# Fitting an antibody to a charged surface on ribonuclease P protein

A surface crowded with arginine and lysine invites acidic partners, but a charged group gives up favorable hydration when it enters an interface and needs a well-placed partner in return. This site, on the ribonuclease P protein component from Ahrensia, also mixes in acidic residues, hydrophobic side chains and exposed loop backbone.

Target sequence: MMRKRAEFLSARNGVRATAKALRCEAQIVGENRDHPRIGFTVTKKNGNAVKRNRIKRRMRAAIQSAKNLKMRDGNNYVFIAKPNALTVPFVTLQSDIADLIRKSHKRLDVRPAAHNAKPDV

Starting antibody Fv: VH: EVQLVESGGGLVQPGGSLRLSCAASGFTSYLYPVHWVRKAPGKGLEWVARISGNSGTTRYADSVKGRFTISADTSKNTAYLQMNSLRAEDTAVYYCSRQDLLFYYYMEYWGQGTLVTVSS VL: DIQMTQSPSSLSASVGDRVTITCRASQDVENEVAWYQEKPGKAPKLLIYSASRLESGVPSRFSGSRSGTDFTLTISSLQPEDFATYYCQQYYSRPRTFGQGTKVEIK

The predicted pose of the binder on its target:
């Protein structure tokens, strides 16, 4: 899990994607890393602390149970709740996460960045 | 309850082959990365291989590249380590372990190990 | 590869002693270091993750700390069940690497 906001402050290396109940900000931070990193953002606009913690728990459960996510080692993914994230069906959260990862990878793969990215699966 | 059970170890001659199995229960093994770690006699723990079910990505230690292949069968919740061209230095207890996917990425659950002896 | 240099390789101590084991990483690994306990004939057991976080069910006499690339496992009051071999592991960068291990023996 991403521990600090500073890990994700470089907009120059990041991309954004949007889905029904969630958004995602993704970036490449190190290709020799042995795992992805995942973060969740739920702002005060989503409700009080109890509601925000429930949204975070639903998002974590959705990513743990979603199939075919294909997250890449060395990438950071921050999932950001939209206002409706509390109330949408659980399966919507699952499909949103998969869709956001796919969209993020498309956008990362077409960027004319430095040649430090690997053609790795 | 999360459980990992290794099997398939035994005595084999140099140049031979063995296939290790890691049967998982209590979680969907294909979603969480599975690792193989070995401990040779008189030596410490050495990471051997990883398969990540969510990406299909495999990774190997340099000492085993080209000789070992990690795979998984999601219908059986089982990971495998195919070991070919075995050498005396591959003699070890082989453990499988499940990685935490989401939060901290450490090797959380370990099997009991299976002994592989490569000797003429 | 990131080397984890663990010391000492072995130590002898009495029940009740404070035991300290160290690992130095050859490069920055942030806090992505775990400590494992290994007893003969048993699976390795996770004690500490994220350098300093205690795994559920592990006695509070175990603790971990980080100073830069130096990592420490401490047993504040050694118990008979604690004689075992202890390993640090970095999981920051591939390949994941373990320290050489520290065998803790009771006098």
């Amino acid at each position: 899990m991403m521990r600090k906001r500073a890990e994700f402050l470089s907009a120059r290396n990041g991309v954004r994607a949007t889905a029904k109940a969630l958004r995602c900000e993704a970036q490449i931070v190190g290709e020799n890393r042995d795992h992805p990193r995942i973060g969740f953002t739920v702002t005060k606009k989503n409700g009080n602390a109890v509601k925000r913690n429930r949204i975070k728990r639903r998002m974590r459960a959705a990513i743990q149970s979603a199939k075919n996510l294909k997250m890449r080692d060395g990438n950071n993914y921050v999932f950001i709740a939209k206002p409706n994230a509390l109330t949408v069906p659980f399966v919507t959260l699952q499909s949103d996460i998969a869709d956001l990862i796919r969209k993020s990878h498309k956008r990362l793969d077409v960027r004319p960045a430095a040649h430090n990215a690997k053609p790795d699966v | 309850e999360v459980q990992l059970v290794e099997s398939g170890g035994g005595l084999v001659q140099p140049g031979g082959s063995l296939r290790l199995s890691c049967a998982a229960s209590g979680f969907t093994s294909y979603l969480y990365p599975v690792h193989w770690v070995r401990k040779a006699p008189g030596k410490g723990l050495e990471w051997v291989a990883r398969i990540s079910g969510n990406s299909g990505t495999t990774r190997y230690a340099d000492s085993v590249k080209g000789r070992f292949t990690i795979s998984a069968d999601t219908s059986k919740n089982t990971a495998y380590l195919q070991m070919n061209s075995l050498r005396a230095e591959d003699t070890a207890v082989y453990y499988c372990s499940r990685q935490d996917l989401l939060f901290y990425y450490y090797m959380e659950y370990w099997g009991q190990g299976t002994l592989v002896t490569v000797s003429s | 590869d990131i080397q984890m240099t663990q010391s000492p390789s072995s130590l002898s101590a009495s029940v009740g002693d404070r035991v300290t084991i160290t690992c130095r990483a050859s490069q920055d690994v942030e806090n992505e270091v775990a400590w494992y306990q290994e007893k003969p004939g048993k699976a390795p057991k996770l004690l500490i993750y994220s350098a300093s976080r205690l795994e559920s069910g592990v006695p509070s006499r175990f603790s971990g700390s980080r100073s830069g690339t130096d990592f420490t496992l401490t047993i504040s009051s050694l118990q008979p069940e604690d004689f075992a071999t202890y390993y640090c592991q970095q999981y920051y960068s591939r390949p994941r690497t373990f320290g050489q291990g520290t065998k803790v023996e009771i006098k």

All structures and binding effects here were computed, and would need confirming by experiment. Numbering is sequential along each chain, not by an antibody scheme. Antibody residues are marked HC (heavy chain) or LC (light chain), and unmarked residues are the target's. Each step was built on, and compared with, the best design so far, called the working design.

## Step 1: HC F103D

HC F103, in CDR-H3, lay against M1, F40 and R60 and shared a backbone hydrogen bond with M1. Carrying HC F103D, the modelled complex appeared more stable than the starting one, and this became the working design.

The aspartate kept the M1 bond, added a backbone hydrogen bond to R3, and formed salt bridges with R3 and R60. HC Y104 also settled against R3. Pairing with the arginines probably outweighed the lost aromatic packing.

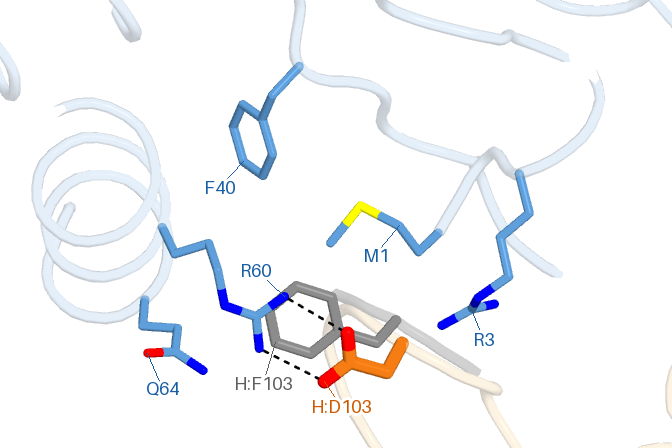
HC F103D with target M1, R3, F40, R60 and Q64, with the old side chain gray, the new one orange and target residues blue. The close-ups each come from a single predicted structure, whose polar contacts are dashed; the text follows the consensus of the predictions, so the two can differ.

## Step 2: LC R94N

LC R94, in CDR-L3, hydrogen-bonded to the backbone of the E31–R33 loop, rested on N32 and D34, and formed a salt bridge with D73. LC R94N compromised predicted affinity and was dropped.

Only the backbone bond to N32 survived. Asparagine presumably lacked the reach and charge to span the loop and D73.

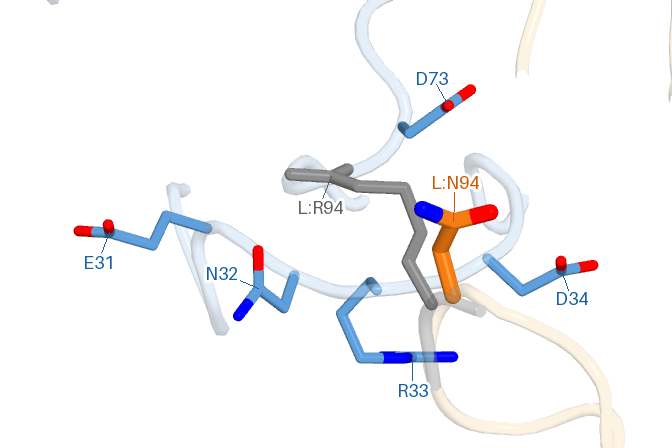
LC R94N with target E31, N32, R33, D34 and D73.

## Step 3: HC Y105N

HC Y105, in CDR-H3, hydrogen-bonded to the M1 and P36 backbone and leaned on H35 and R37. As a result of HC Y105N, predicted affinity fell sharply, so the tyrosine stayed.

The variant could not be placed reliably on the target. In this background, the ring probably helped to seat CDR-H3.

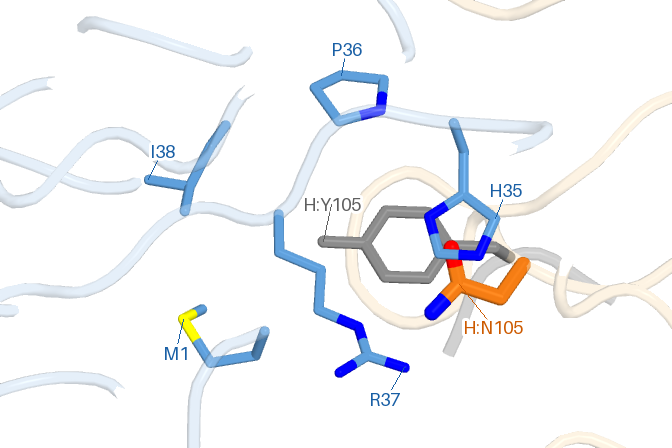
HC Y105N laid onto the earlier design's pose, with target M1, H35, P36, R37 and I38.

## Step 4: HC Y104L, HC Y105D and LC E30Q

HC Y104 lay along R3 and hydrogen-bonded to it, HC Y105 touched M1 and H35–R37, and LC E30 in CDR-L1 paired with R37. Relative to the working design, these mutations greatly weakened the predicted association and were discarded.

No dependable binding geometry emerged. Both aromatic rings and a charge went together, so no single mutation could be blamed.

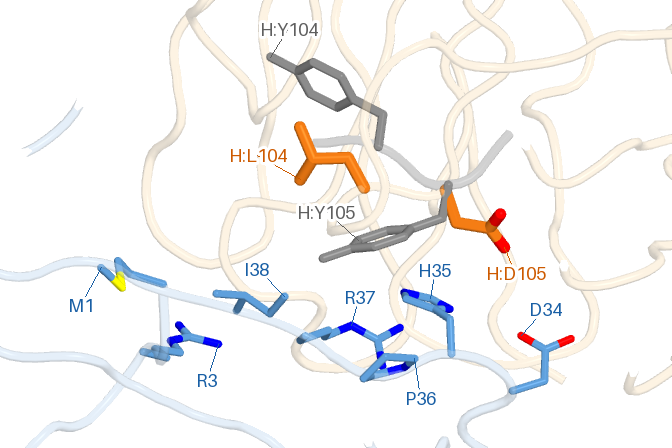
HC Y105D and HC Y104L with target M1, R3 and D34–I38.

## Step 5: HC Y104T

This mutation isolated HC Y104, the ring against R3. With HC Y104T, the modelled complex appeared far less stable than the working design and was set aside.

Threonine made no lasting contact, and HC contacts with K67, L69 and K70 disappeared, although the LC gained bonds to R33. An aromatic face suits arginine's flat, cationic tip, and losing it may have loosened the wider HC fit.

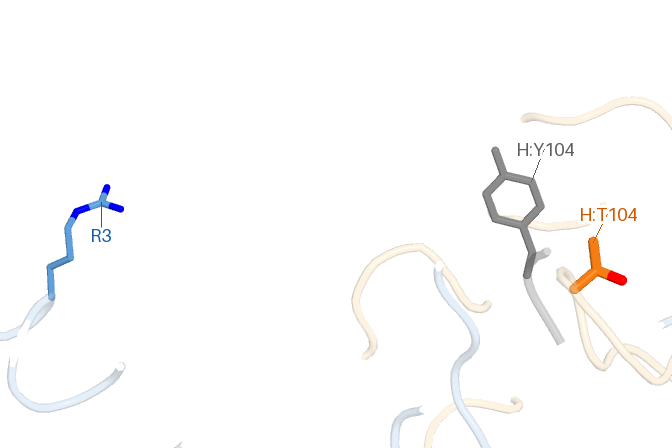
HC Y104T with target R3.

## Step 6: HC N54K, HC D103E and LC E30D

HC N54, in CDR-H2, hydrogen-bonded to the A66 and L69 backbone and nestled against L69. HC D103 paired with R3 and R60, and LC E30 with R37. Predicted affinity was compromised, and none of these mutations was kept.

The lysine held A66 but lost L69. Both acids kept their salt bridges, though HC E103 lost the backbone bond to R3, and LC D30 added a bridge to K4 while sitting near the like-charged E7. The individual effects could not be separated.

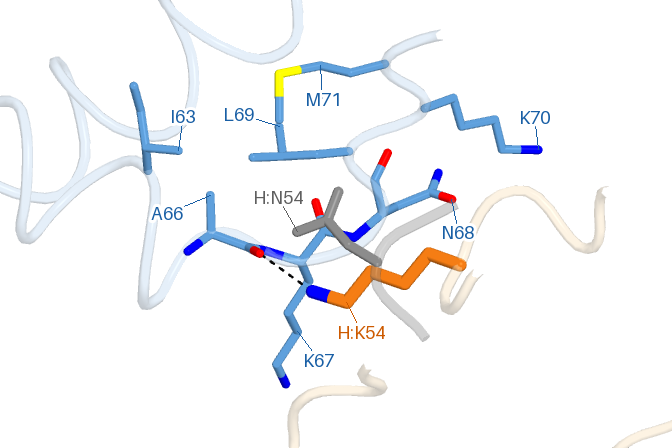
HC N54K with target I63 and A66–M71.

## Step 7: HC Y30D

HC Y30, in CDR-H1, rested against K67. As a result of HC Y30D, computed affinity decreased, and the working design stood.

The aspartate only grazed K67, and HC N54 lost its backbone bond to L69. In this setting, packing was apparently given up without a salt bridge in return.

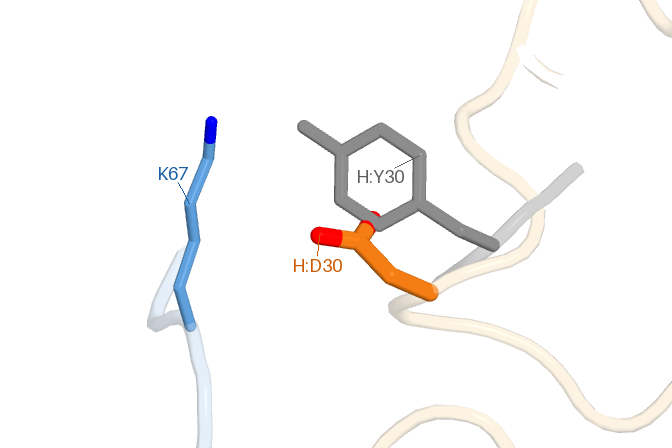
HC Y30D with target K67.

## Step 8: HC N54D

Here HC N54, the partner of A66 and L69, was changed alone. Relative to the working design, HC N54D weakened the predicted association and was not retained.

A backbone hydrogen bond to K70 replaced the old contacts, and HC D103 lost its backbone bond to R3. Asparagine's amide can donate hydrogen bonds to backbone carbonyls while a carboxylate cannot, which may explain the loss.

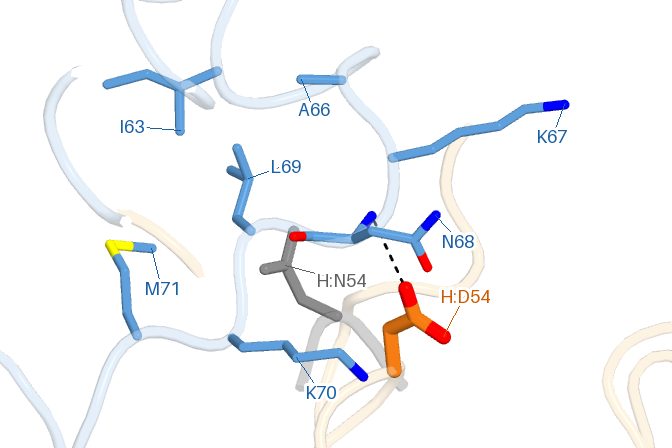
HC N54D with target I63 and A66–M71.

## Step 9: LC N31D

LC N31, in CDR-L1, had no persistent target contact. Carrying LC N31D, the modelled complex appeared more stable, and it became the working design.

The aspartate made no persistent contact either, so contacts did not explain the gain. Long-range attraction to the basic target was one possibility.

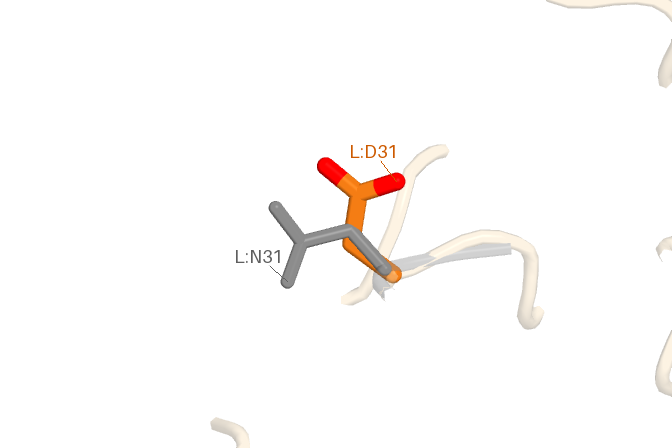
LC N31D, with no target residue close enough to draw.

## Step 10: HC S55T

HC S55, in CDR-H2, sat against K70. HC S55T severely compromised predicted affinity, so serine stayed.

Threonine still touched K70, but HC Y30 lost K67, HC L31 moved from S65 to K67, and HC R50 lost its bond to the D34 backbone. The branched side chain may have nudged the loops, though these shifts hardly explained so large a penalty.

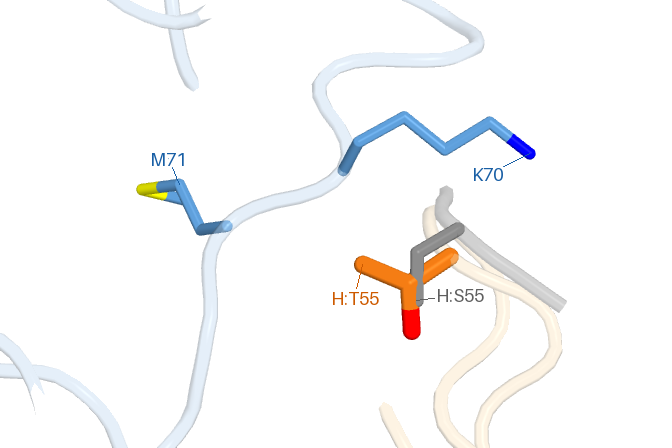
HC S55T with target K70 and M71.

## Step 11: HC Y104D

This step put an acid in place of the ring that stacked and hydrogen-bonded with R3. As a result of HC Y104D, predicted affinity dropped steeply, and the mutation was rejected.

The complex had no trustworthy pose. An opposite charge apparently could not replace the tyrosine's broad surface.

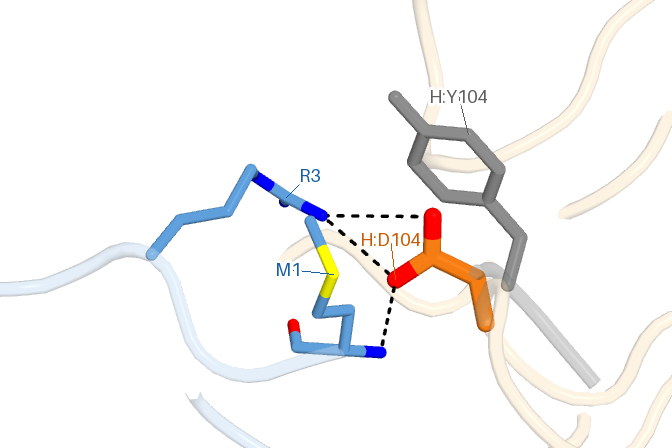
HC Y104D with target M1 and R3.

## Step 12: HC Y104A

The same R3-facing tyrosine was cut back to a methyl group. Relative to the working design, HC Y104A greatly weakened the computed association and was left behind.

Alanine had no stable contact. Its CDR-H3 neighbors picked up M1, P36 and I38, but HC contacts with Q64, K67 and L69 were lost, again suggesting that the ring supported the wider fit.

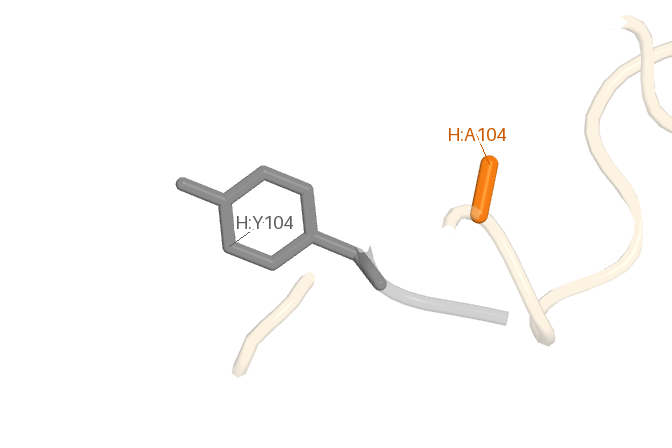
HC Y104A, with the old binder laid onto the new pose and no target residue close enough to draw.

## Step 13: HC Y104T with LC D31 present

Threonine again replaced the tyrosine on R3, now in the updated working design. The modelled complex appeared much less stable, and HC Y104 was kept.

Threonine again failed to engage, HC contacts with S65, K67 and L69 vanished, and LC R53 came up against the like-charged R3. The added LC acid apparently could not compensate for the ring.

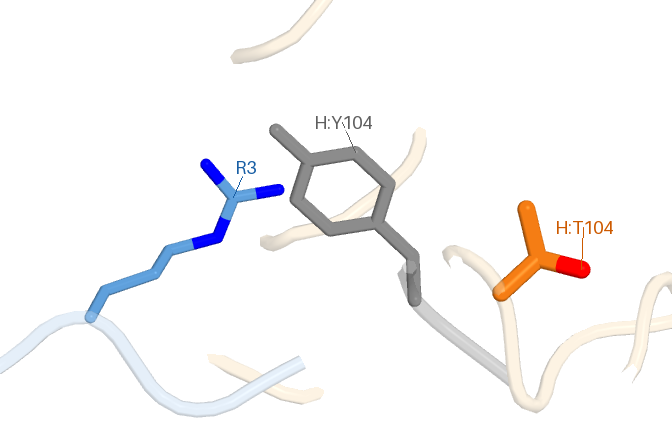
HC Y104T with target R3.

## Step 14: HC N54L, LC E32H and LC Y92A

HC N54 shared backbone bonds with N68 and L69. LC E32, in CDR-L1, engaged H35 and paired with R37, while LC Y92, in CDR-L3, covered R33 and bonded to the D34 backbone. Predicted affinity was heavily compromised, and the set was dropped.

The antibody shifted, with the leucine meeting P36, I38 and M71. The histidine held nothing steadily, and the alanine only brushed N32 and R33. A lost LC grip was a plausible cause, but no mutation was isolated.

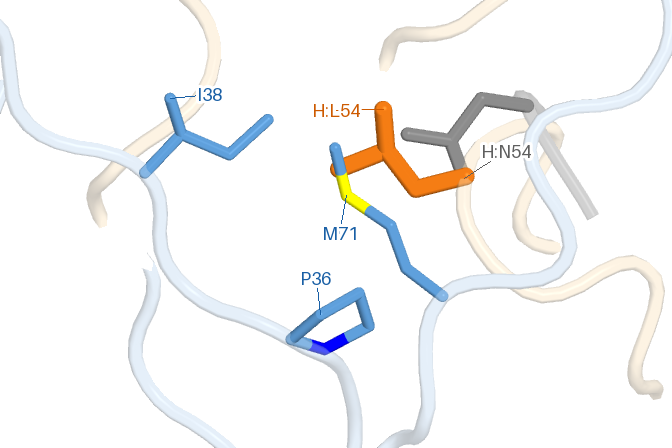
HC N54L with target P36, I38 and M71, with the old binder laid onto the new pose.

## Step 15: LC Y91N

LC Y91, in CDR-L3, made a backbone hydrogen bond to H35. As a result of LC Y91N, predicted affinity decreased, so the working design was unchanged.

That bond survived, but HC R50 lost its salt bridge with D34 and HC Y105 came off R37. The ring may have been bracing neighboring side chains.

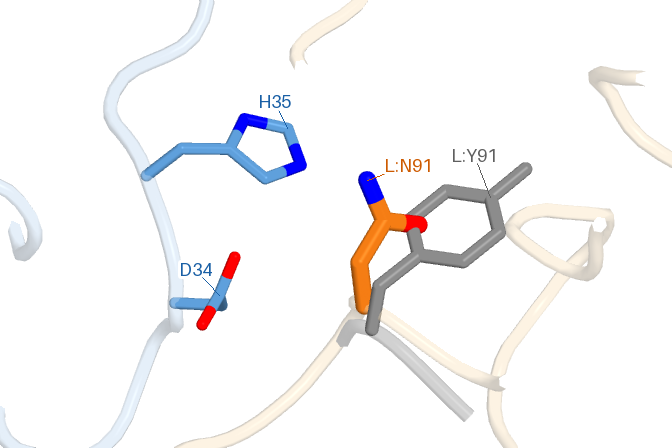
LC Y91N with target D34 and H35.

## Step 16: HC R50N

HC R50, in CDR-H2, formed salt bridges with D34 and D73 and bonded to the D34 backbone. Relative to the working design, HC R50N weakened the predicted association and was not adopted.

Asparagine made no sustained contact, and HC contacts with M1, Q64 and L69 also lapsed. This acidic patch seemed to need a long, positive side chain.

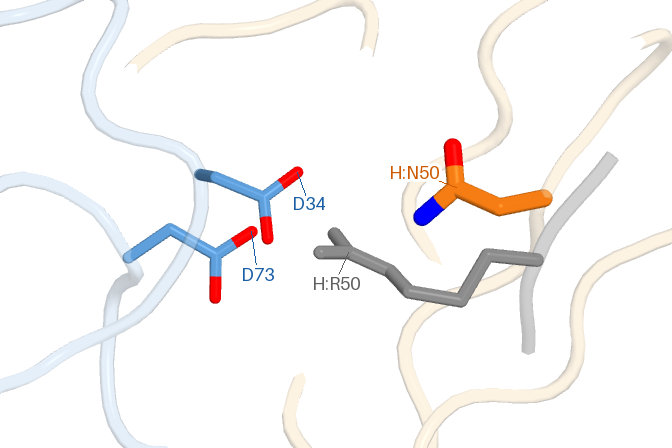
HC R50N with target D34 and D73.

## Step 17: HC Y30D, HC P33Y and HC Y105N

HC Y30 rested on K67, HC P33 in CDR-H1 had no regular contact, and HC Y105 touched M1 and H35–R37. Carrying these mutations, the modelled complex appeared more stable than the working design and replaced it.

HC D30 now formed a salt bridge with K67 and a backbone bond with Q64, and HC Y33 hydrogen-bonded to D73. HC S29 and HC L31 met Q64 and I63 on the helix, while HC N105 held no contact and HC R50 let go of D34.

HC Y30D and HC Y105N had each lowered predicted affinity alone. A reseated CDR-H1 may have changed their effects, but HC P33Y was never tested separately and could not be given the credit.

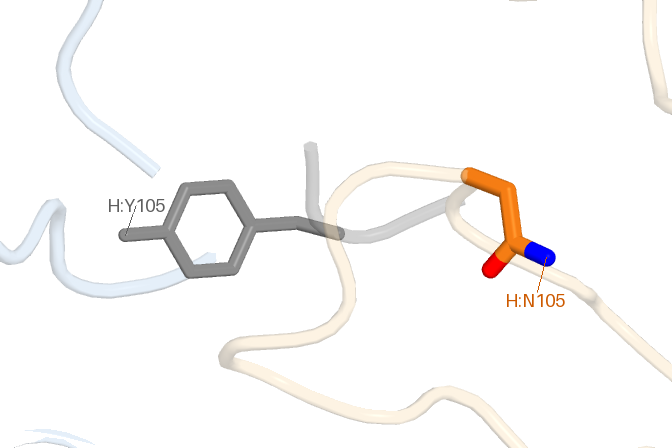
HC Y105N, with the old binder laid onto the new pose and no target residue close enough to draw.

## The resulting design

The best design overall combined HC Y30D, HC P33Y, HC F103D, HC Y105N and LC N31D. It was predicted to bind far better than the start, with a confidently modelled interface.

Final sequence: VH: EVQLVESGGGLVQPGGSLRLSCAASGFTSDLYYVHWVRKAPGKGLEWVARISGNSGTTRYADSVKGRFTISADTSKNTAYLQMNSLRAEDTAVYYCSRQDLLDYNYMEYWGQGTLVTVSS VL: DIQMTQSPSSLSASVGDRVTITCRASQDVEDEVAWYQEKPGKAPKLLIYSASRLESGVPSRFSGSRSGTDFTLTISSLQPEDFATYYCQQYYSRPRTFGQGTKVEIK

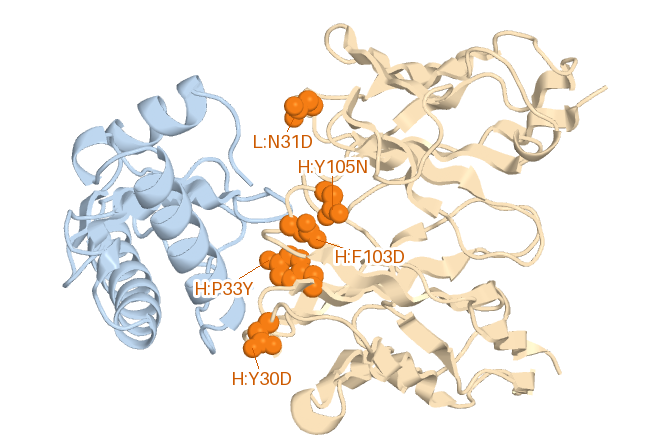
The whole final complex, with the target pale blue, the binder pale orange and side chains that differ from the start as orange spheres.

## What this target wants

The predictions favored charges matched to local partners. Acids at HC 103, HC 30, LC 30 and LC 32 faced R60, K67, R37 and R33, although the acid at HC 30 was favored only in combination. Arginines at HC 50, HC 59 and LC 96 met D73 and D34, and LC R94 gripped the E31–R33 backbone. An acid at LC 31 helped without direct contact.

HC L102 supplied hydrophobic packing against I38, F40 and I63, supported by HC L31 on I63. Beside the A66–K70 loop, the models preferred asparagine at HC 54 and serine at HC 55. Tyrosines at LC 91 and LC 92 lined R33–H35, and HC Y33 reached D73.

The predictions argued against shortening HC R50 or LC R94, branching HC 55, removing the LC Y91 ring, or adding acids merely because a basic residue was near. Every replacement of HC Y104 fared much worse, though it showed no steady contact in the final model. Giving up HC Y105 was favored only alongside the CDR-H1 mutations, so those changes are best carried as a set.